Researcher: Our target is the chaperone NapD from Hyphomicrobiales, and its chosen face poses a mixed problem. Greasy strand residues sit beside acidic, basic and histidine side chains, so a binder must bury oil without stranding charge. We start from an antibody Fv, numbered sequentially along each chain.

Target sequence: MHEAVVISSLIVHARPAEMAVVRAAIAAMPGAEIHADDAAGRLIVVLETVSDRELTEMTTAIGAIGGVVGVNLVYHHTEGSAAKPAQPIRE

Starting Fv, heavy-chain then light-chain: VH: EVQLVESGGGLVQPGGSLRLSCAASGFTNILYATHWVRQAPGKGLEWVASIYEKVDITSYADSVKGRFTISADTSKNTAYLQMNSLRAEDTAVYYCARADDGVRSADELLYFAYWGQGTLVTVSS VL: DIQMTQSPSSLSASVGDRVTITCRASQSDGKYYVAWYQQKPGKAPKLLIYSDSKLQSGVPSRFSGSRSGTDFTLTISSLQPEDFATYYCQQPGEGGRYTFGQGTKVELK

Predicted starting complex, target first:
Amino acid sequence: MHEAVVISSLIVHARPAEMAVVRAAIAAMPGAEIHADDAAGRLIVVLETVSDRELTEMTTAIGAIGGVVGVNLVYHHTEGSAAKPAQPIRE
Amino acid sequence: EVQLVESGGGLVQPGGSLRLSCAASGFTNILYATHWVRQAPGKGLEWVASIYEKVDITSYADSVKGRFTISADTSKNTAYLQMNSLRAEDTAVYYCARADDGVRSADELLYFAYWGQGTLVTVSS
Amino acid sequence: DIQMTQSPSSLSASVGDRVTITCRASQSDGKYYVAWYQQKPGKAPKLLIYSDSKLQSGVPSRFSGSRSGTDFTLTISSLQPEDFATYYCQQPGEGGRYTFGQGTKVELK
């Protein structure tokens, strides 16, 4: 059973010396995945959230991680079913 | 409709160069990444390189680092693999690949749902 | 990098047999979700299973995947003639890198 989701990709800019800390902090966030990174301190982070509000909250939280100097939303897409979930669809 | 078309393969002598192209159409994936995978005759699949085209984040297999360069022209939805200093061991069919279009979860973006038909590179004297 | 070792490298089976292919990761890093691909001669690979056990759209339900520790398994519950192919496991790695297993060739008797 699939609930509504918002799939977003971010470019996170971190100071290179802080990459280990930033990676660990993002890896601990439910709904966040690191898909790539480089030595320049850039990370591709994909967020799976239940709403644009949650996306904003997670993006803000990522921006607050020590060592993060920027966060840019690259793409987002809403893929979903009707709003309410596990409720039986009376159809 | 998503399609991937490779081109640029051919016969080249050792030490030579080739540039492969991967033209994508109909693609709306939230991560704009292209991957190159090769297969030597009678051998298995080997990942070669990846590029996240919008941001030019790249990664390379150790076997090709320093000799191959992946790049992209986002205005044409086309990725390129510049192969220099070619060796006999680079002989392979080269595929480009991408994640599924219209994914329902973030993890689908990690896996190669679309593949081209491949282009043959032969390095022989 | 994580290395993926498949076993067996080849097998022969009859239509209707249950076939099991194993892929082992060289280490456990907590991010070793695996995909399985099918490749027929002269064709590009086709994604069958992603994230260890999720079935790609359009793939028959006789294909299934599972994980136990660093061992990943592809199972074909009842082999069909069209399942003759080579199968590859694949794992995403750190830094946007990827590793394929060496392949398992399934031949029909």
């Amino acid at each position: 059973m699939h609930e509504a989701v918002v799939i977003s990709s971010l470019i996170v800019h971190a100071r290179p010396a802080e990459m280990a800390v930033v990676r660990a902090a993002i890896a601990a966030m439910p709904g966040a995945e690191i898909h790539a990174d480089d030595a320049a301190g850039r990370l591709i982070v994909v967020l799976e959230t239940v709403s644009d509000r949650e996306l904003t909250e997670m993006t803000t939280a990522i921006g607050a991680i020590g060592g993060v100097v920027g966060v840019n939303l690259v793409y987002h897409h809403t893929e979903g079913s009707a709003a309410k979930p596990a409720q039986p669809i009376r159809e | 409709e998503v399609q991937l078309v490779e081109s640029g393969g051919g016969l080249v002598q050792p030490g030579g160069s080739l540039r492969l192209s991967c033209a994508a159409s109909g693609f709306t994936n939230i991560l704009y990444a292209t991957h190159w995978v090769r297969q030597a005759p009678g051998k298995g699949l080997e990942w070669v390189a990846s590029i996240y085209e919008k941001v030019d984040i790249t990664s390379y297999a150790d076997s090709v680092k320093g000799r191959f360069t992946i790049s992209a022209d986002t205005s044409k939805n086309t990725a390129y693999l510049q192969m220099n200093s070619l060796r006999a061991e680079d002989t392979a069919v080269y595929y480009c690949a991408r994640a599924d279009d219209g994914v329902r979860s973030a993890d689908e973006l990690l896996y190669f749902a679309y593949w081209g038909q491949g282009t043959l590179v032969t390095v022989s004297s | 990098d994580i290395q993926m070792t498949q076993s067996p490298s080849s097998l022969s089976a009859s239509v209707g047999d249950r076939v099991t292919i194993t892929c082992r990761a060289s280490q456990s890093d907590g991010k070793y979700y695996v995909a399985w691909y099918q490749q027929k001669p002269g064709k590009a690979p086709k994604l069958l299973i992603y994230s260890d056990s999720k079935l790609q759209s359009g793939v028959p339900s006789r294909f299934s995947g599972s994980r136990s520790g660093t061992d990943f398994t592809l199972t074909i519950s009842s082999l069909q003639p069209e399942d003759f192919a080579t199968y590859y496991c694949q794992q995403p790695g750190e830094g946007g890198r990827y590793t394929f297993g060496q392949g398992t060739k399934v031949e029909l008797k």

Modeller: Everything here is computed, not measured: the complex structures are predicted, and effects on binding are judged from those structures and their interface scores. In the starting model, heavy-chain CDR-H1 and CDR-H2 cover target I11, I44 and Y75, CDR-H3 lies along target H35, V46 and E79, and light-chain E94 forms a salt bridge with target R23.

Researcher: Take the heavy-chain mutant T28→Y/I57→H/S105→V. I57, in CDR-H2, packs against target R42 and I44. T28 in CDR-H1 has no steady contact, and S105 in CDR-H3 only grazes target I7 and E48. What happens?

Modeller: The mutant is predicted to be strongly harmful, and the model no longer places the complex with confidence. Histidine is more polar than isoleucine, so it probably suits greasy I44 less well, but three mutations changed together and none can be singled out.

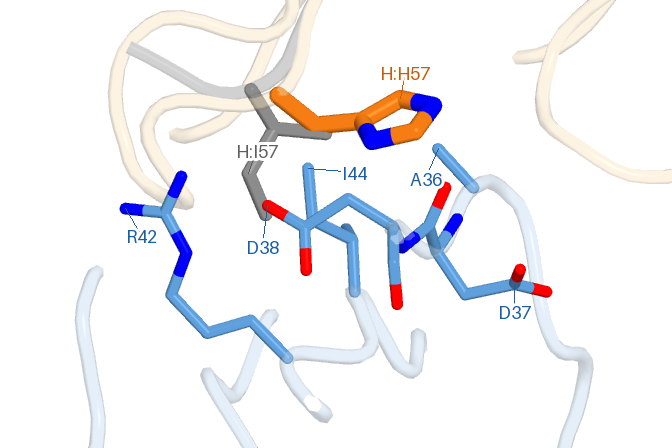
Heavy-chain I57→H, modelled onto the parent's pose near target A36, D37, D38, R42 and I44; old side chain gray, new one orange, target residues blue. Throughout, dashed lines are the polar contacts of just the one model drawn; the discussion ignores those that don't recur across predictions.

Researcher: Now heavy-chain L110→G alone. This CDR-H3 leucine lies against target H35.

Modeller: It is predicted to weaken binding greatly, again without a trustworthy pose. Glycine has no side chain, so the likely loss is the surface that covered H35.

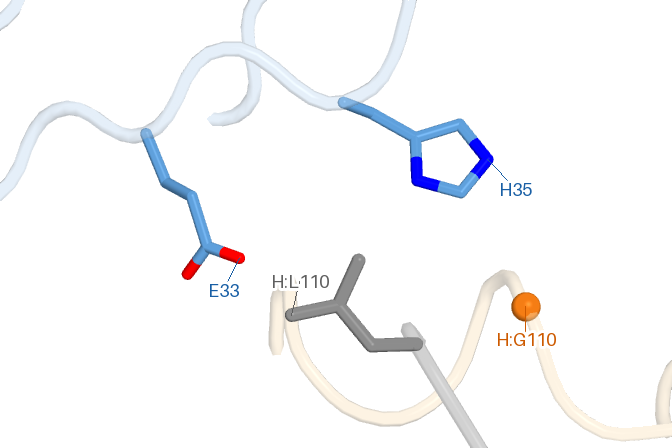
Heavy-chain L110→G, with target E33 and H35.

Researcher: And heavy-chain D56→Q? D56, in CDR-H2, reaches target R42 through a backbone hydrogen bond.

Modeller: This single mutation is predicted to be very harmful, and confidence in the pose is lost. Glutamine has the same backbone, so the listed contact doesn't explain the result. Losing a negative charge near R42 may contribute.

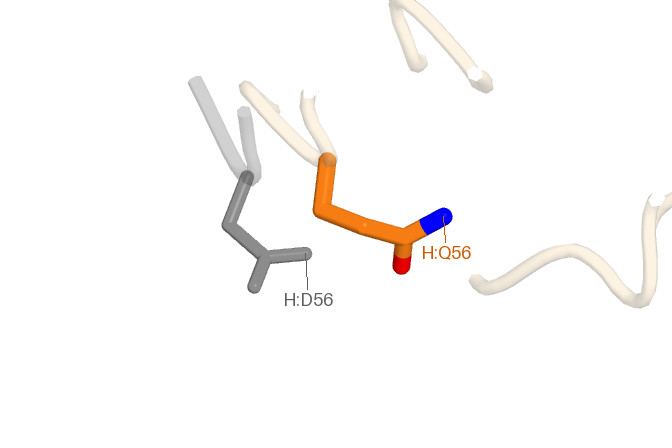
Heavy-chain D56→Q, with no target residue close enough to be drawn.

Researcher: Next, heavy-chain I30→S, in CDR-H1, where isoleucine packs against target Y75.

Modeller: Binding is predicted to weaken sharply, with no dependable placement. Serine is smaller and more polar, so it probably covers the tyrosine ring poorly.

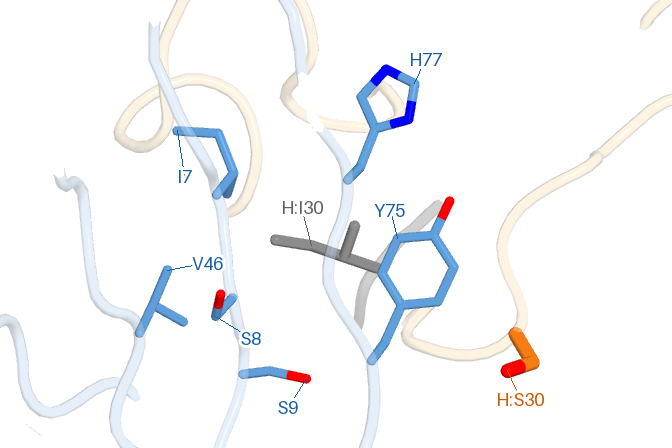
Heavy-chain I30→S, modelled onto the parent's pose near target I7, S8, S9, V46, Y75 and H77.

Researcher: What about the heavy-chain mutant L31→M/D107→E/L109→F? L31 in CDR-H1 covers target S9 and I44. In CDR-H3, L109 covers target H35 and V46, while D107 comes near target E33.

Modeller: It is predicted to be severely harmful, and the interface can't be modelled reliably. All three replacements keep the general character of the old residue, so the contacts give no clear reason, and the mutations can't be separated.

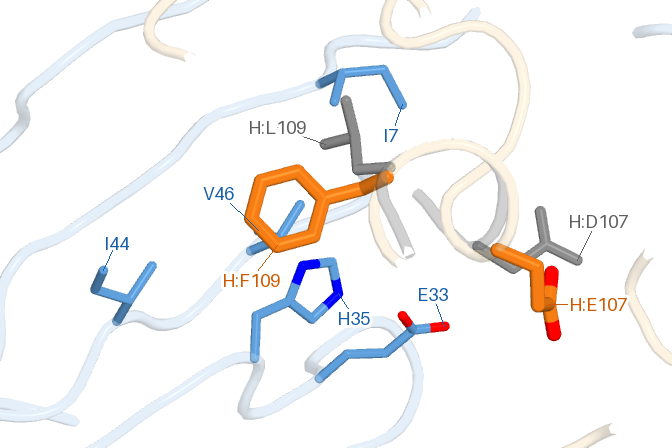
Heavy-chain L109→F and D107→E, modelled onto the parent's pose near target I7, E33, H35, I44 and V46.

Researcher: Then heavy-chain I30→V/Y52→Q. I30 still sits on target Y75, and Y52, in CDR-H2, packs against target A36 and I44.

Modeller: The pair is predicted to weaken binding by a wide margin, and the pose becomes uncertain. Glutamine lacks tyrosine's aromatic ring, a plausible loss over I44, though the valine may also matter.

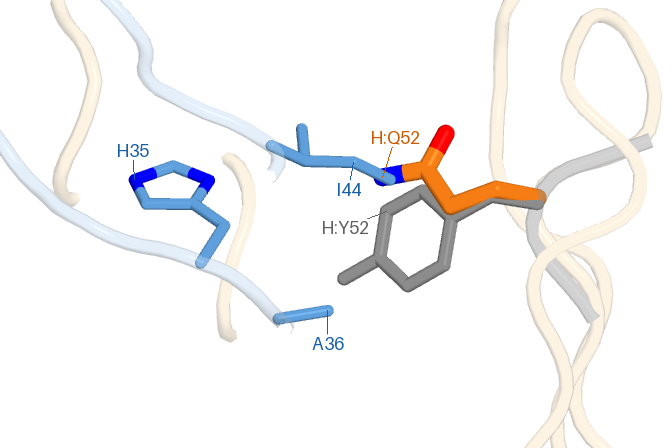
Heavy-chain Y52→Q, modelled onto the parent's pose near target H35, A36 and I44.

Researcher: Consider heavy-chain I30→G/D107→Y, which changes the contact with target Y75 and the residue near target E33.

Modeller: This too is predicted to be highly harmful, with no pose to rely on. Glycine removes the greasy side chain facing Y75, which may be part of the cause. The effect of tyrosine at 107 can't be isolated.

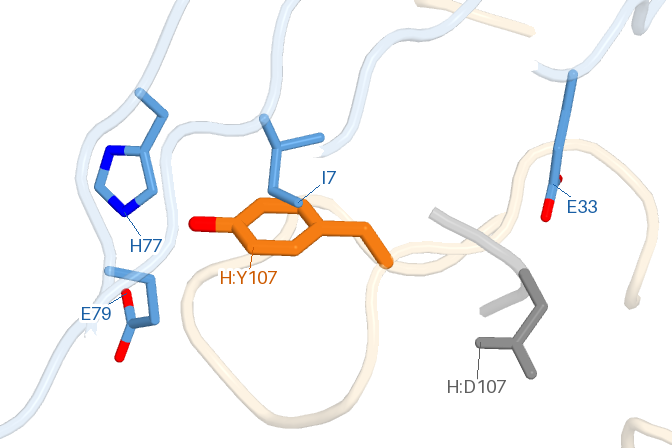
Heavy-chain D107→Y, modelled onto the parent's pose near target I7, E33, H77 and E79.

Researcher: Heavy-chain Y32→L is a single mutation in CDR-H1. Y32 makes no steady contact with the target.

Modeller: It is predicted to be helpful, so this mutant becomes the parent. L32 makes no steady contact either, but the pose shifts. Heavy-chain L31 now also covers target I11 and V74, and N29 replaces I30 against target Y75. The benefit seems indirect, and the contacts don't show how leucine causes it.

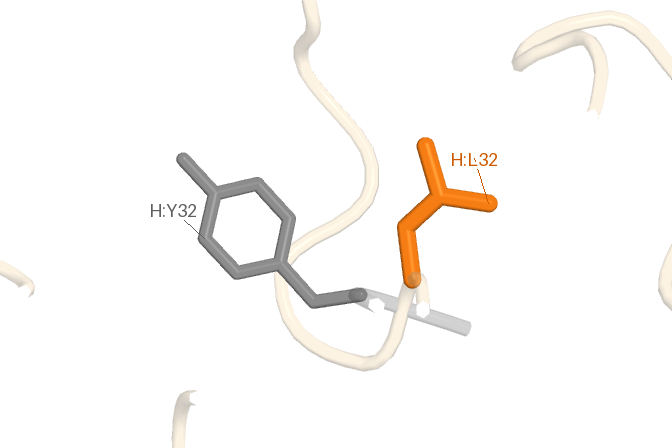
Heavy-chain Y32→L, with no target residue close enough to be drawn.

Researcher: On that parent, try heavy-chain L31→N/Y52→M/S105→M. L31 now touches target S9, I11, I44 and V74, Y52 touches A36 and I44, and S105 stays at the margin near I7 and E48.

Modeller: The mutant is predicted to be very damaging, and the complex loses its confident pose. Asparagine puts a polar group where leucine met mostly greasy residues, a likely mismatch, but the three changes share the blame.

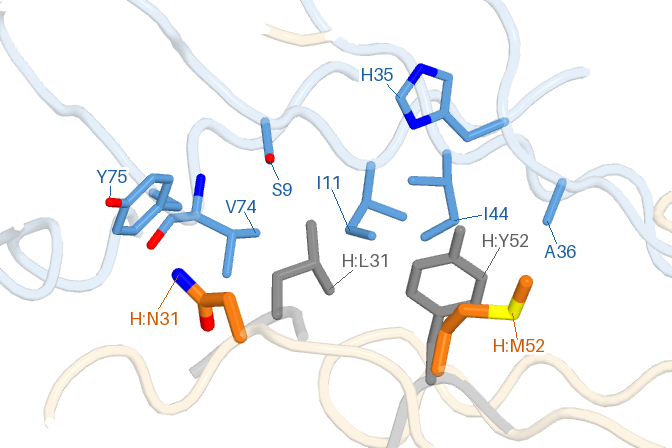
Heavy-chain L31→N and Y52→M, modelled onto the parent's pose near target S9, I11, H35, A36, I44, V74 and Y75.

Researcher: Does heavy-chain Y52→W behave differently? It swaps one aromatic residue for a larger one over target A36 and I44.

Modeller: It is predicted to be harmful, though less drastically than the previous mutant. W52 is placed with confidence and packs against the same two target residues, so the contacts don't explain the drop.

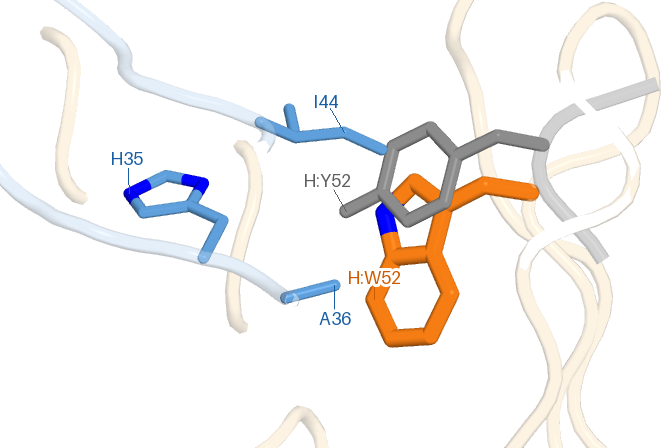
Heavy-chain Y52→W, with target H35, A36 and I44.

Researcher: Now a mutant across both chains: heavy-chain Y52→L/L110→G with light-chain G96→A. The heavy-chain pair covers target A36, I44 and H35, and G96, in CDR-L3, just reaches H35 and A36.

Modeller: Binding is predicted to weaken heavily, without a credible pose. L110→G was already very harmful alone in the starting design, so it may dominate here. The other two remain unresolved.

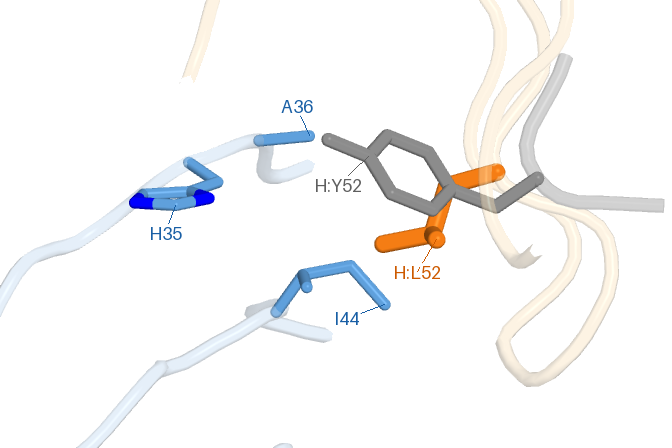
Heavy-chain Y52→L, modelled onto the parent's pose near target H35, A36 and I44.

Researcher: Another cross-chain mutant is heavy-chain I57→F/G102→R with light-chain P92→H. I57 packs against target R42 and I44, G102 in CDR-H3 lies near target H77, and P92 in CDR-L3 has no steady contact.

Modeller: The combination is predicted to strengthen binding, and it becomes the parent. F57 spreads over target A36, D37, D38, R42 and I44. R102 forms a salt bridge with target E79, and H92 hydrogen-bonds to the backbone of target H35. Wider aromatic cover and a new opposite-charge pair are plausible reasons, but the three mutations aren't separated.

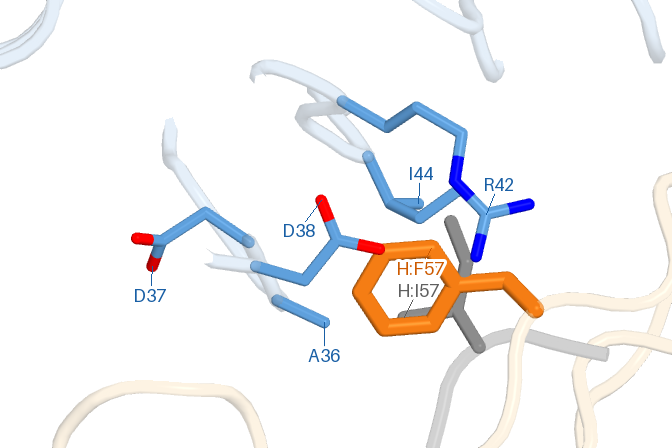
Heavy-chain I57→F, with target A36, D37, D38, R42 and I44.

Researcher: From this parent, take heavy-chain Y52→S/D101→F with light-chain S57→G. Y52 now packs on target I44, D101 in CDR-H3 skirts target Y75, and light-chain S57, in CDR-L2, touches nothing steadily.

Modeller: It is predicted to be profoundly harmful, and the modelled placement falls apart. Serine is too small to replace tyrosine's cover over I44, a likely contributor, though D101→F could also be at fault.

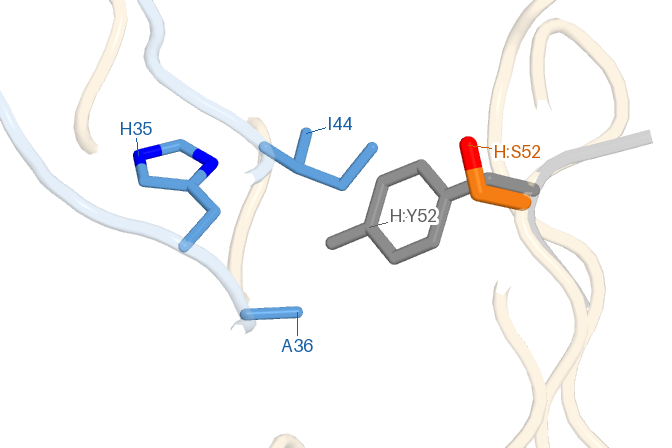
Heavy-chain Y52→S, modelled onto the parent's pose near target H35, A36 and I44.

Researcher: What of three neighbours in CDR-H3, heavy-chain S105→P/A106→G/L109→F? A106 packs on target E33 and V46 and makes a backbone hydrogen bond to E48. L109 packs on V46, and S105 sits near I7 and E48.

Modeller: The mutant is predicted to weaken binding very strongly, with no reliable pose. Proline and glycine both alter backbone flexibility, which may disturb this loop, but no single mutation can be blamed.

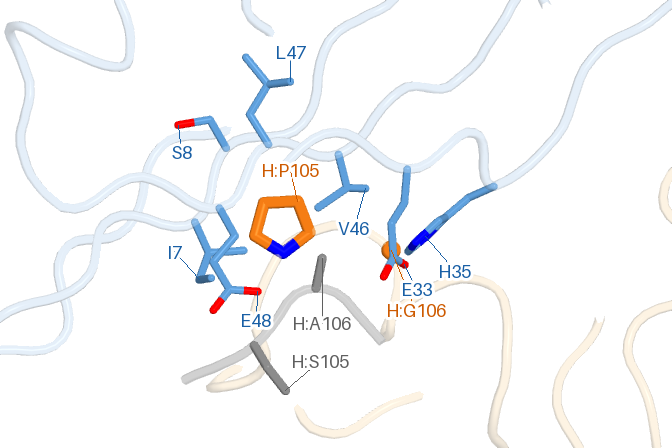
Heavy-chain S105→P and A106→G, modelled onto the parent's pose near target I7, S8, E33, H35, V46, L47 and E48.

Researcher: Heavy-chain R104→K/D107→L/L110→M also falls in CDR-H3. The R104 side chain hydrogen-bonds to the backbone of target E3 and packs on V5 and E79. D107 is near E33, and L110 covers H35.

Modeller: This is predicted to be harmful, but the pose survives. L107 and M110 both pack on target E33, and other CDR-H3 residues gain contacts with H35. K104, however, loses arginine's hydrogen bond and firm packing, which may outweigh those gains.

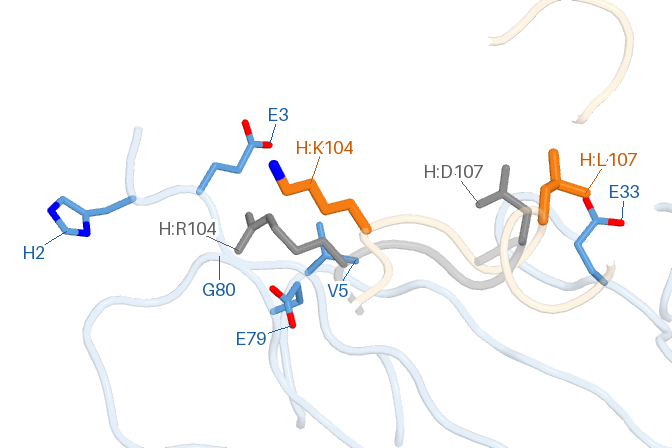
Heavy-chain R104→K and D107→L, with target H2, E3, V5, E33, E79 and G80.

Researcher: Next is heavy-chain V55→F/L110→K. V55, in CDR-H2, packs on target I11 and V74, and L110 still covers H35.

Modeller: The pair is predicted to be helpful and becomes the parent. F55 covers target S9, I11, I44 and V74. K110 keeps contact with H35, forms a salt bridge with E33 and hydrogen-bonds to the backbone of I34. More greasy cover and a matched charge probably help, but their shares are unknown.

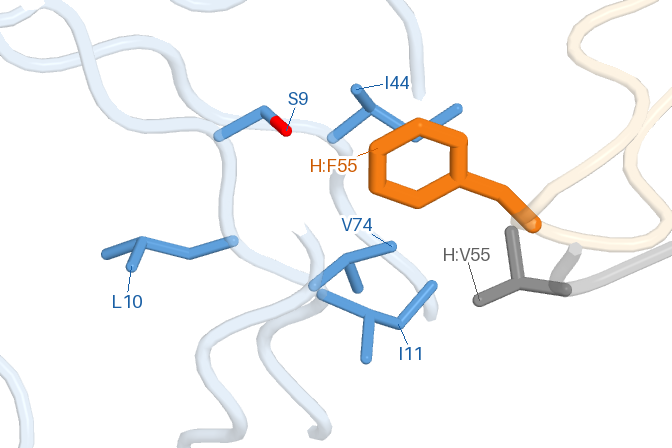
Heavy-chain V55→F, with target S9, L10, I11, I44 and V74.

Researcher: How does heavy-chain I30→F/F55→T/L109→W compare? I30 packs on target Y75, F55 on the greasy patch just described, and L109 on V46.

Modeller: It is predicted to weaken binding, though the pose holds. F30 stays on Y75 and W109 reaches target I7, V46 and Y75, but T55 keeps only V74. Losing phenylalanine's greasy surface is a reasonable suspect, though not an isolated one.

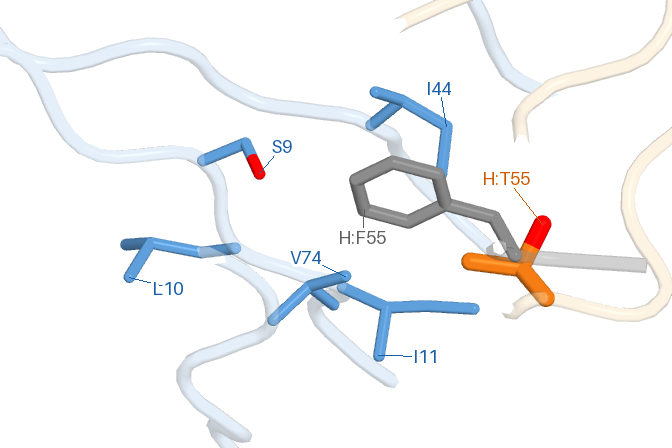
Heavy-chain F55→T, with target S9, L10, I11, I44 and V74.

Researcher: Last, heavy-chain F57→K on its own. F57 covers target A36, D37, D38, R42 and I44.

Modeller: The mutation is predicted to be extremely harmful even though a pose remains. K57 still packs on A36, D37 and I44 but loses D38 and R42, and no salt bridge appears. Lysine gives up the aromatic surface and brings positive charge towards R42, a likely mismatch.

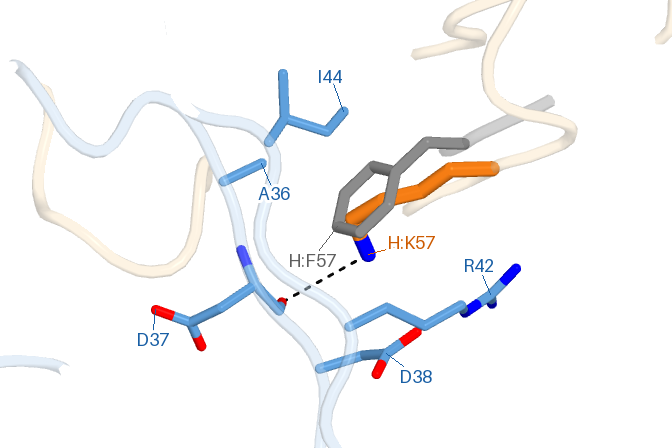
Heavy-chain F57→K, with target A36, D37, D38, R42 and I44.

Researcher: So which design stands at the end?

Modeller: The parent carrying heavy-chain Y32→L/I57→F/G102→R/V55→F/L110→K and light-chain P92→H. It is predicted to bind far better than the starting design.

Final Fv, heavy-chain then light-chain: VH: EVQLVESGGGLVQPGGSLRLSCAASGFTNILLATHWVRQAPGKGLEWVASIYEKFDFTSYADSVKGRFTISADTSKNTAYLQMNSLRAEDTAVYYCARADDRVRSADELKYFAYWGQGTLVTVSS VL: DIQMTQSPSSLSASVGDRVTITCRASQSDGKYYVAWYQQKPGKAPKLLIYSDSKLQSGVPSRFSGSRSGTDFTLTISSLQPEDFATYYCQQHGEGGRYTFGQGTKVELK

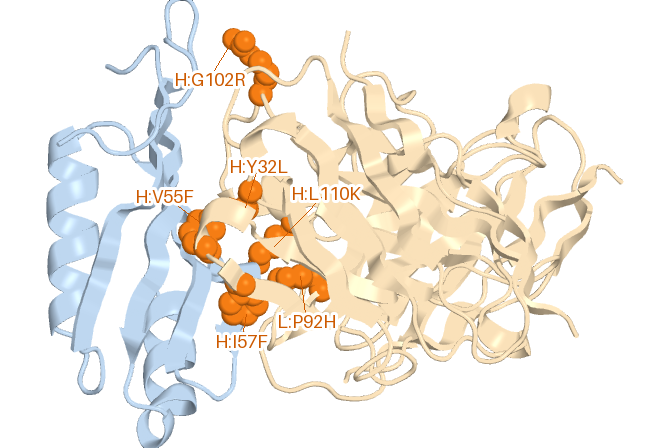
The whole final complex, with the target pale blue, the binder pale orange, and the side chains that differ from the start shown as orange spheres.

Researcher: What does this target want from a binder?

Modeller: The predictions favor aromatic cover from CDR-H2. Heavy-chain Y52 does best as tyrosine: tryptophan alone is harmful, and the mutants with Q, M, L or S also fail. Phenylalanine is favored at 55, over target I11, I44 and V74, and at 57, where lysine is clearly harmful. D56 should stay, since glutamine is costly for reasons the contacts leave open.

In CDR-H1, keep a greasy residue at 30 facing target Y75, because serine alone is very harmful. Leucine at 32 helps, probably indirectly.

In CDR-H3, position 110 needs a real side chain. Glycine fails, while lysine pairs with target E33 in a helpful mutant. R102 beside target E79 has similar support. Keeping R104, A106, D107 and L109 is the cautious choice, as every mutant that changes them is harmful, but always in combination.

On the light chain, H92 and E94 meet target H35 and R23, though E94 was never varied and H92 never tested alone. Above all, avoid small or polar replacements over the greasy strands, and positive charge near target R42.